The binder, an antibody Fv, covers a patch of loops and short helical stretches on a transglutaminase domain-containing protein from the DPANN group. The patch mixes aromatic side chains with polar and acidic ones. Every structure and every effect on binding described here is a prediction model's estimate, presumably a sensible one, and nothing has been measured.

Target: MEDKKLEEILPALNNLAKVLPECWGADTSSDPESWNMFNRCYGQCAVTALLVQDYCGGKIVNCTLEVPRWGEKGKSVSYYFNKIGNLEIDLTKHQFPEDTEVPKGVDKKKDFPTTRDYVLFYEPTAKRYELLKERVEKELAKL

Starting design: VH: EVQLVESGGGLVKPGGSLKLSCAASGFKFRRFHMSWVRQTPEKRLEWVAMIKQWGSEKYYPDSVKGRFTISRDNAKNTLYLQMSSLRSEDTAMYYCARFHYTAAFNYWGQGTLVTVSA VL: DIQMTQSPASQSASLGESVTITCLASQTVGKNVAWYQQKPGKSPQLLIYAAKKLKDGVPSRFSGSGSGTKFSFKISSLQAEDFVSYYCQQYYYVPSTFGGGTKLEIK

The two are predicted to dock like this:
């Protein structure tokens, strides 16, 4: 039972991870002015978590992440990724140093039924997600 | 304190090869992208190569692509640049630099001179 | 490749004056611009990153501004040690590229 679900999820997850770097851009980033081609997943956590849920199921989770510094004080950010069964999936953690600690993700529903509904209520995120989704669909069709 | 120390420069004939090294200390080397930047005799700065902290992604300008290979050994805190098919226009001071996507090249080594001359 | 057009190539000024150096990017680079100082015989040293953020330890007389395609670097109240070379850099596109440099000379 679990083996069939893992079998179905793994191919979709691998294809998504392959195409995402070519689909991410400044216009899908939460901070377009700081996005660059040296860190393509920068500011992409929410829209990427939405797409992972689209293709792989599971739920979207959130944590407060302390971003490591290089001579500056650390910065705390709201960070989204995925939980599928007992597995946490994070396709955007490479935007941070390798040993960045990502706390366990939890629901962030606020007054919405799901974390997804909360994330999509914010129109700028919903627009960035639709743009990224369109690009991912086109790139996946080429596989 | 952050230190980057380059070595391996020297005189080499056109078509020759040379391997540069950069010893890093005073920071967690594996957490950072590393890069080579060169300065020509005309004082122009040219980015030459970058390698991500895991070593799996490498970037080069077209001017050196296929001739230069950047690599790193995170266990030894060392960055490398293997140069081959060297040309006179590769003559420059080669700097090792630490890169971060939000802080640019925030630390540079002292440089090692490469001279390509017949 | 993204061209960074830095101007002026050289500038004369007196102690205590202010100078401004500009870089124009051929396409938008967001805030992904850095400014470096290079003293004779030394490696470049980062002064400003993300267009306007000072690296720790850099004196406040240095400042940066701009976004998109036009960037400015200003030195207020010039000191003797400031009469050296300066470079801008974009780190938005691969390959990363530098401006041609500005040599600041005492008048």
């Amino acid at each position: 039972m679990e083996d069939k679900k893992l079998e179905e999820i793994l191919p979709a997850l691998n294809n998504l991870a392959k195409v995402l770097p070519e689909c991410w851009g400044a216009d899908t980033s939460s901070d377009p002015e700081s996005w660059n081609m040296f860190n393509r997943c920068y500011g992409q956590c929410a829209v990427t978590a939405l797409l992972v849920q689209d293709y792989c199921g599971g739920k979207i989770v959130n944590c407060t992440l302390e971003v490591p510094r290089w001579g500056e004080k650390g910065k705390s950010v709201s960070y989204y990724f995925n939980k599928i069964g007992n597995l946490e999936i994070d396709l955007t953690k490479h935007q941070f140093p390798e040993d960045t600690e990502v706390p366990k993700g939890v629901d962030k529903k606020k007054d919405f039924p799901t974390t997804r509904d909360y994330v999509l209520f914010y129109e700028p995120t919903a627009k960035r997600y639709e743009l990224l989704k369109e690009r991912v669909e086109k790139e996946l069709a080429k596989l | 304190e952050v230190q980057l120390v380059e070595s391996g420069g020297g005189l080499v004939k056109p078509g020759g090869s040379l391997k540069l090294s950069c010893a890093a200390s005073g920071f967690k080397f594996r957490r950072f992208h590393m890069s080579w930047v060169r300065q020509t005799p005309e004082k122009r700065l040219e980015w030459v190569a970058m390698i991500k902290q895991w070593g799996s992604e490498k970037y080069y300008p077209d001017s050196v692509k296929g001739r230069f290979t950047i690599s790193r050994d995170n266990a030894k805190n060392t960055l490398y640049l293997q140069m081959s098919s060297l040309r006179s226009e590769d003559t420059a001071m080669y700097y090792c630099a630490r890169f971060h996507y939000t802080a640019a090249f925030n630390y540079w080594g002292q440089g090692t001179l490469v001279t390509v001359s017949a | 490749d993204i061209q960074m057009t830095q101007s002026p190539a050289s500038q004369s000024a007196s102690l205590g004056e202010s100078v401004t150096i500009t870089c124009l990017a051929s396409q938008t680079v967001g805030k992904n611009v850095a400014w470096y100082q290079q003293k004779p015989g030394k490696s470049p040293q980062l002064l400003i990153y993300a267009a306007k953020k000072l690296k720790d330890g850099v004196p406040s007389r240095f400042s940066g501004s701009g976004s998109g395609t036009k960037f400015s670097f200003k030195i207020s109240s010039l000191q003797a040690e400031d009469f050296v070379s300066y470079y801008c850099q974009q780190y938005y596109y691969v390959p990363s590229t530098f401006g041609g440099g500005t040599k600041l000379e005492i008048k």

Binder residues are labelled HC (heavy chain) or LC (light chain) and numbered sequentially along each chain, not by an antibody scheme. Unlabelled residues belong to the target. At the start, the LC lies along Glu33 to Phe38, while HC loops reach Phe38, Trp70 and the stretch from Gln95 to Asp99. Each variant is compared with the template, the best design so far.

## Variant 1: LC N32Q

LC N32Q is inferior by the score. In CDR-L1, LC Asn32 hydrogen-bonds to Asn36 and to the backbone of Glu33 and Trp35. Glutamine carries the same amide one carbon farther out, which may not fit this template, but its placement is too uncertain to tell. The swap is dropped.

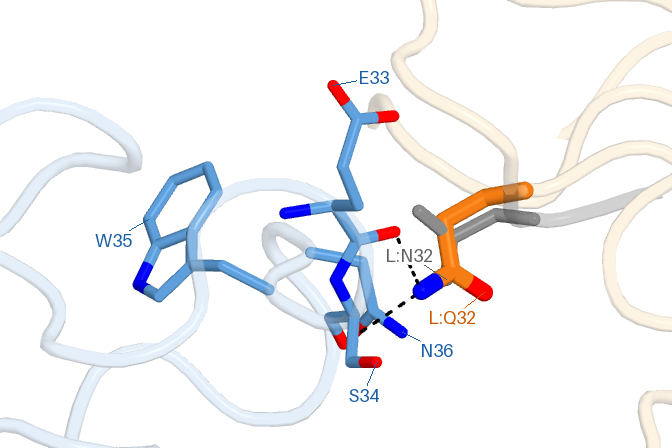
LC N32Q beside Glu33, Ser34, Trp35 and Asn36, with the old side chain gray, the new one orange and target residues blue. In every panel, a dashed line is a polar contact in that particular model; the text counts only contacts that most of the models share.

## Variant 2: HC K28R, LC Y91S, LC Y92L

Together, HC K28R, LC Y91S and LC Y92L are predicted to weaken binding, and none is kept. HC Lys28 has no stable contact and LC Tyr91 only grazes Asn36 and Phe38, whereas LC Tyr92 in CDR-L3 rests against Trp35 and Asn36. Losing that ring is a plausible cause, though the variant yields no reliable pose and the swaps cannot be separated.

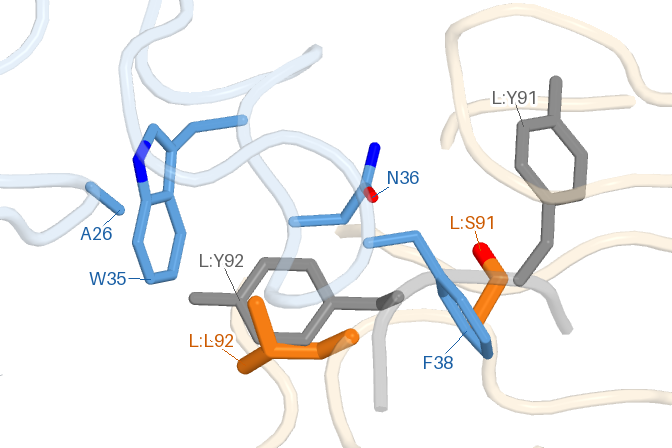
LC Y92L and LC Y91S with Ala26, Trp35, Asn36 and Phe38.

## Variant 3: HC Y101F

With HC Y101F, the modelled interface improves. In CDR-H3, HC Tyr101 lies against Asn39 and Tyr42, hydrogen-bonding to the Gln95 backbone and, through its own backbone, to Asn36. Phenylalanine lacks the hydroxyl and settles against Gln95, Phe96 and Pro97 instead. Nonpolar contact seems to make up for the lost bonds. This variant becomes the template.

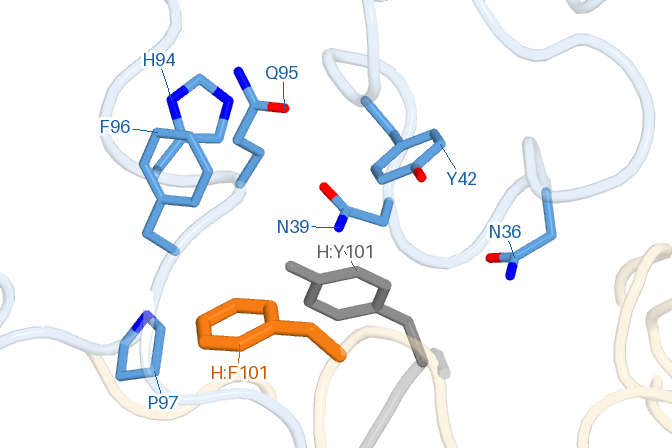
HC Y101F among Asn36, Asn39, Tyr42 and His94 to Pro97.

## Variant 4: HC R30D

HC R30D leaves computed binding about level. HC Arg30 in CDR-H1 forms a salt bridge with Glu98, while aspartate finds no lasting partner. Elsewhere, LC Lys31 gains a salt bridge with Glu33 and LC Lys53 meets Glu72, which may offset the loss. The template stays.

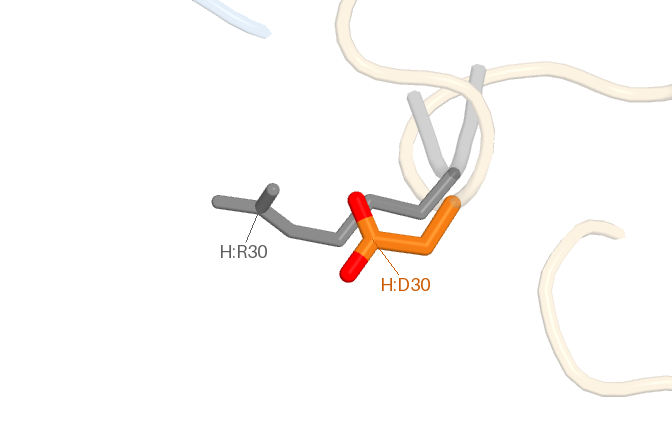
HC R30D, with the old binder laid onto the new pose and no target residue near enough to draw.

## Variant 5: LC Y49K

The score hardly moves with LC Y49K. The framework residue LC Tyr49 leans on Trp70 and hydrogen-bonds to Glu72. Lysine keeps neither contact, despite a charge that could suit Glu72, and HC Phe101 also loses Pro97. The contacts do not explain why this costs so little. Tyrosine is retained.

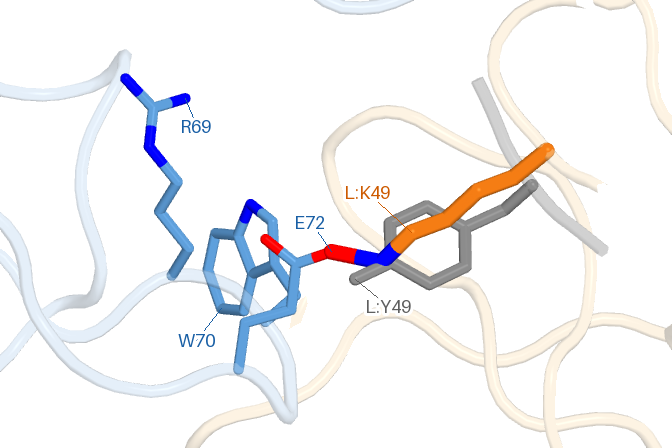
LC Y49K near Arg69, Trp70 and Glu72.

## Variant 6: LC Y93S

Computed binding goes up with LC Y93S. In CDR-L3, LC Tyr93 presses on Met37, whereas serine only brushes Met37 and Phe38. Less contact is no obvious explanation for a gain, although a small side chain might let the loop sit more comfortably. The swap joins the template.

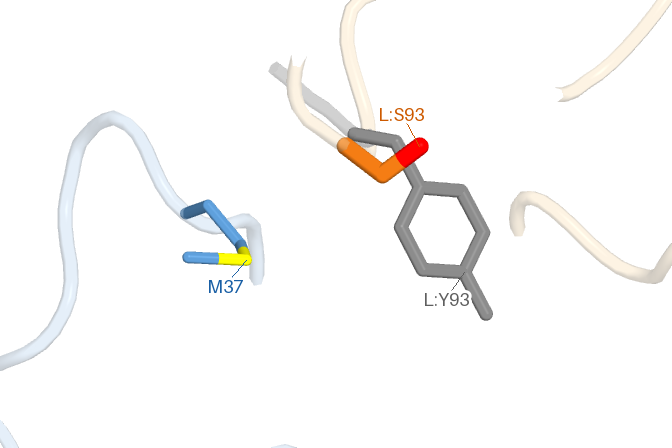
LC Y93S next to Met37.

## Variant 7: HC F99W, LC S96Y

The modelled interface deteriorates under HC F99W and LC S96Y. HC Trp99 meets Phe38 as the phenylalanine did, and LC Tyr96 touches it as lightly as the serine. HC His33, HC Lys52 and HC Tyr59 gain contact with Phe38, while LC Val94 loses it. Two enlarged side chains may push the target's ring into a poorer seat. Both are discarded.

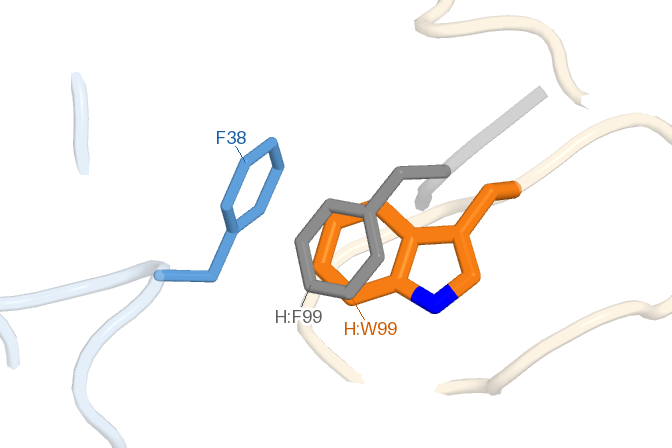
HC F99W beside Phe38.

## Variant 8: HC Y59L, LC N32G, LC S96P

The combination of HC Y59L, LC N32G and LC S96P is far inferior by the score. Glycine gives up the hydrogen bonds of LC Asn32 to Asn36 and the Trp35 backbone. LC Pro96 gains contact with Phe38, and HC Leu59 trades a faint touch on Arg40 for one on Phe38. The binder shifts, with new hydrogen bonds from HC Trp54 to Glu98 and from the HC Phe101 backbone to Asn36. The missing amide is a likely culprit, but is not tested alone here. The template is unchanged.

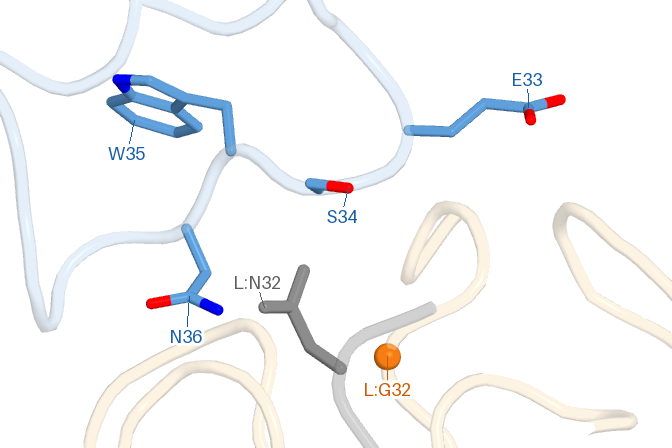
LC N32G alongside Glu33, Ser34, Trp35 and Asn36.

## Variant 9: HC R31Y, LC D56T, LC Y91H

HC R31Y, LC D56T and LC Y91H make no clear difference to predicted binding. HC Tyr31 keeps the arginine's contact with Glu98 and adds Asp99, and HC Trp54 also reaches Glu98. In CDR-L2, LC Thr56 loses the aspartate's hydrogen bond to the Gly71 backbone. LC His91 stays as marginal as the tyrosine. Small gains and losses may cancel, and nothing is carried forward.

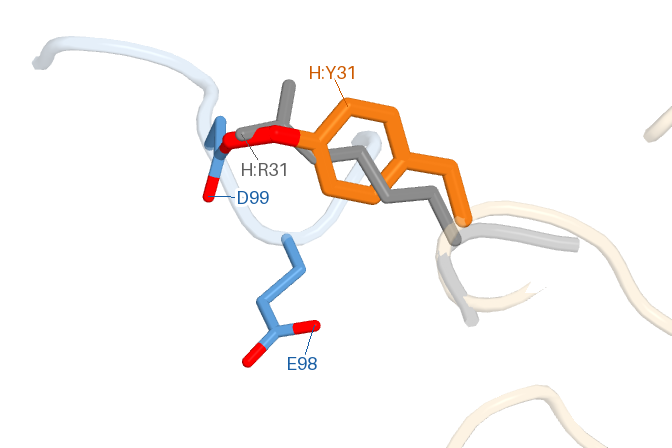
HC R31Y near Glu98 and Asp99, with the old binder laid onto the new pose.

## Variant 10: HC R31E, LC Y92E

Computed binding goes down sharply with HC R31E and LC Y92E. Where HC Arg31 rested on Glu98, glutamate brings two negative charges together. LC Glu92 keeps the backbone hydrogen bond with Met37 but loses the ring's contact with Trp35 and Asn36. Repulsion and lost packing could both contribute, and neither swap is kept.

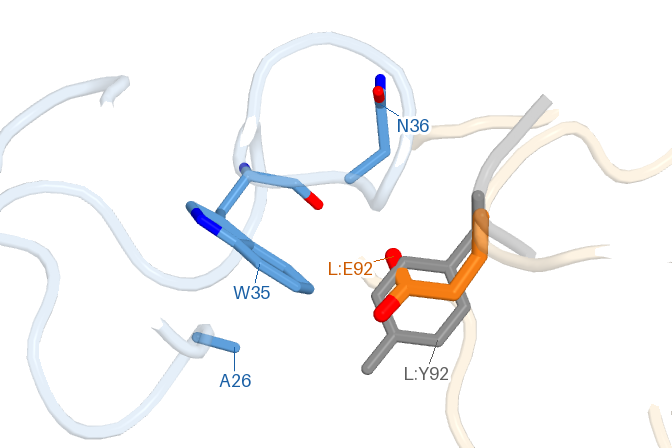
LC Y92E with Ala26, Trp35 and Asn36.

## Variant 11: LC V94S

LC V94S ties with the template by the score. Serine sits against Phe38 as valine does, suggesting that this CDR-L3 position does not need a branched hydrophobic side chain. Valine stays.

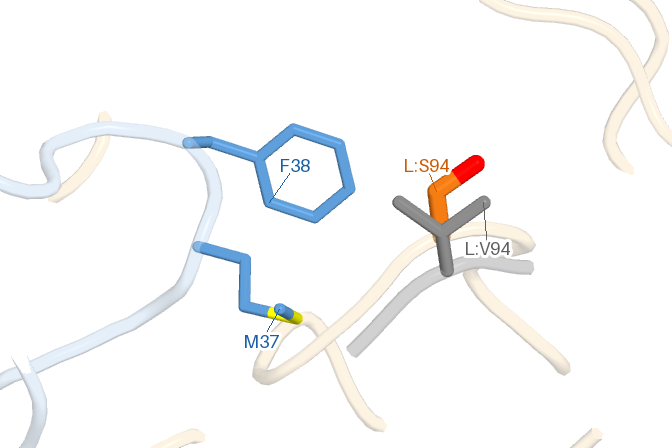
LC V94S beside Met37 and Phe38.

## Variant 12: LC N32V

LC N32V is predicted to weaken binding greatly, and is dropped. Valine's side chain cannot make the hydrogen bonds that LC Asn32 forms with Asn36 and the Trp35 backbone. No dependable pose emerges, but this single swap suggests that the site needs a polar group.

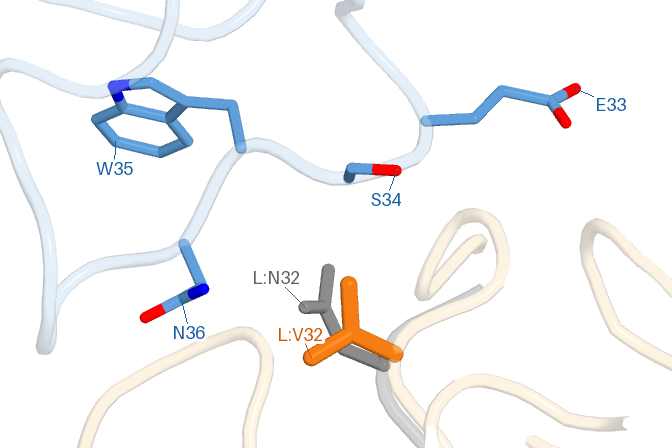
LC N32V with Glu33, Ser34, Trp35 and Asn36.

## Variant 13: HC H33W, LC S96L

Paired, HC H33W and LC S96L are superior by the score. HC His33 in CDR-H1 and LC Ser96 in CDR-L3 only skim Phe38, while tryptophan and leucine both pack against it. HC Phe101 also gains contact with Phe38 and a backbone hydrogen bond to Asn36, and HC Tyr59 reaches Met37. The pair appears to build a snugger hydrophobic pocket, though each swap's share is unknown. Both enter the template.

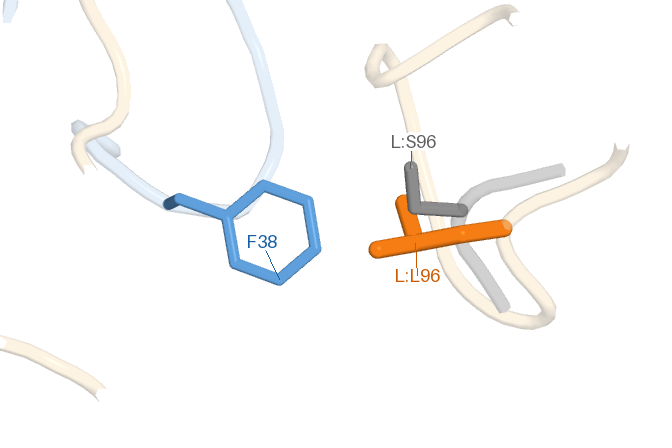
LC S96L next to Phe38.

## Variant 14: LC V29K

With LC V29K, the modelled interface deteriorates. LC Val29 makes only slight contact with Glu33, and lysine forms no steady contact at all. So small a loss hardly explains the result; valine may instead help hold CDR-L1 in shape. It remains in place.

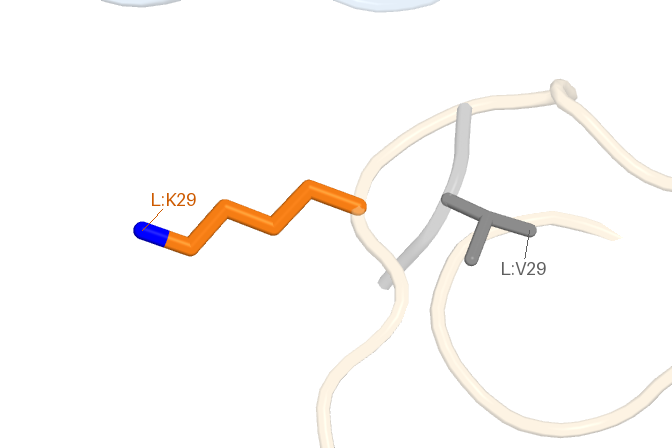
LC V29K, with no target residue close enough to show.

## Variant 15: LC Y92F

Predicted binding holds steady with LC Y92F. Phenylalanine preserves the packing on Trp35 and Asn36 and the backbone hydrogen bond with Met37, so the hydroxyl looks dispensable. The template keeps tyrosine.

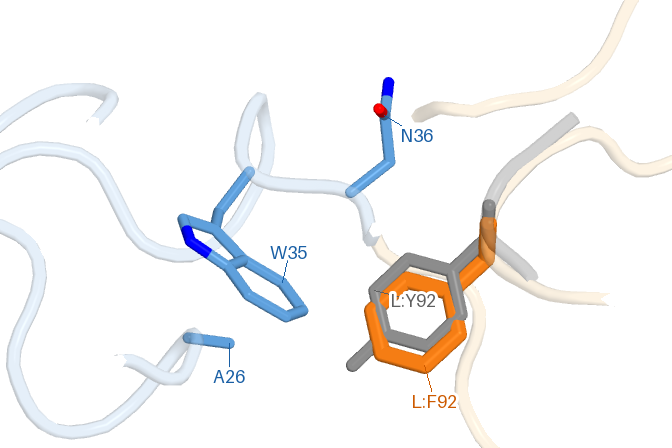
LC Y92F near Ala26, Trp35 and Asn36.

## Variant 16: HC R31K

HC R31K scores about the same as the template. HC Arg31 forms a salt bridge with Glu98, which lysine scarcely reaches. The bridge evidently adds little, perhaps because water competes for both charges. The swap is not adopted.

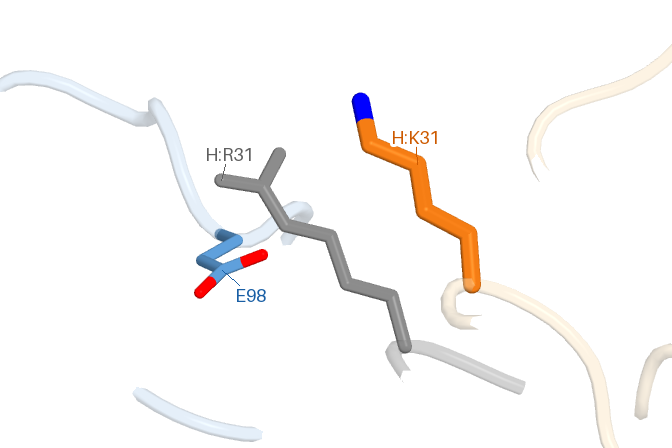
HC R31K beside Glu98.

## Variant 17: HC T102E, LC N32Q, LC Y92F

HC T102E, LC N32Q and LC Y92F together are predicted to strengthen binding, and all are kept. In CDR-H3, HC Thr102 touches and hydrogen-bonds to Trp70. Glutamate stays against that residue, bonds to its backbone and adds a salt bridge with Arg69. HC Phe32, HC Ala103 and LC Tyr49 also gain contact with Trp70.

LC Gln32 keeps the hydrogen bond to Asn36, switches its backbone partner from Trp35 to Glu33, and lies along Ser34 to Asn36. LC Phe92 retains Trp35 and the Met37 bond, exchanging Asn36 for Ala26. Alone, LC Y92F was neutral and LC N32Q was unfavorable on the starting design. The gain may therefore come from the new salt bridge, from glutamine fitting its altered surroundings, or from both.

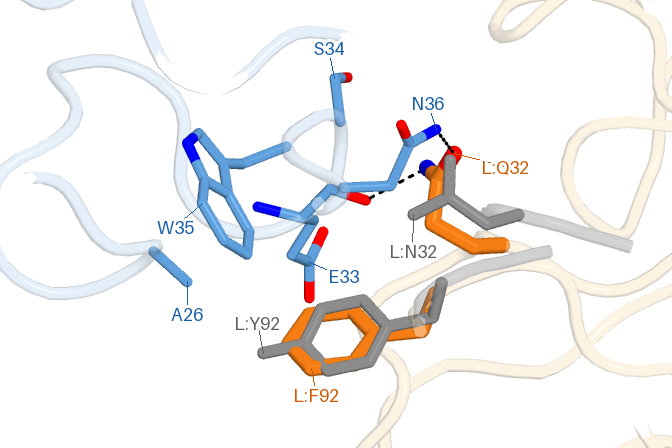
LC N32Q and LC Y92F with Ala26, Glu33, Ser34, Trp35 and Asn36.

## The final design

Variant 17 is the best overall, far superior to the start by the score, and its interface is modelled with confidence. It carries HC H33W, Y101F and T102E, plus LC N32Q, Y92F, Y93S and S96L.

Final design: VH: EVQLVESGGGLVKPGGSLKLSCAASGFKFRRFWMSWVRQTPEKRLEWVAMIKQWGSEKYYPDSVKGRFTISRDNAKNTLYLQMSSLRSEDTAMYYCARFHFEAAFNYWGQGTLVTVSA VL: DIQMTQSPASQSASLGESVTITCLASQTVGKQVAWYQQKPGKSPQLLIYAAKKLKDGVPSRFSGSGSGTKFSFKISSLQAEDFVSYYCQQYFSVPLTFGGGTKLEIK

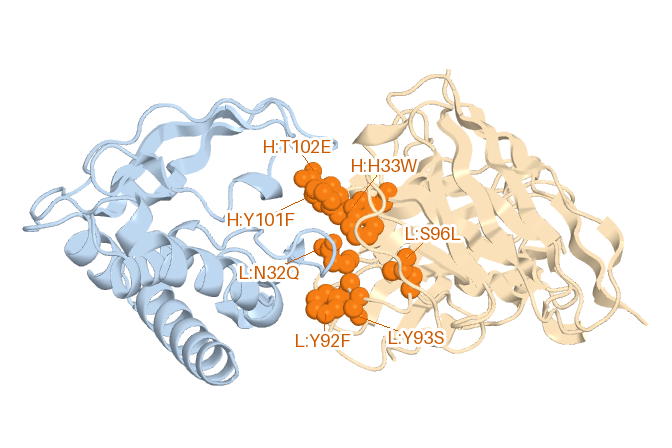
The whole final complex, with the target pale blue, the binder pale orange and side chains that differ from the start as orange spheres.

## What this target wants

The predictions favor a hydrophobic pocket around Phe38, lined by HC Trp33, Met50, Phe99 and Phe101 and by LC Val94 and Leu96. Along Glu33 to Met37, they favor a hydrogen-bonding amide at LC 32, with the better length apparently depending on context, an aromatic ring at LC 92 and a small residue at LC 93. At Trp70, the favored design packs CDR-H3 against the ring and offers Arg69 an acidic partner at HC 102. Salt bridges to Glu98 seem optional.

The predictions disfavor valine at LC 32 and lysine at LC 29. On the weaker evidence of combined swaps, they also argue against glycine at LC 32, losing the ring at LC 92, an acid at HC 31 facing Glu98, and larger aromatics at HC 99 and LC 96 together.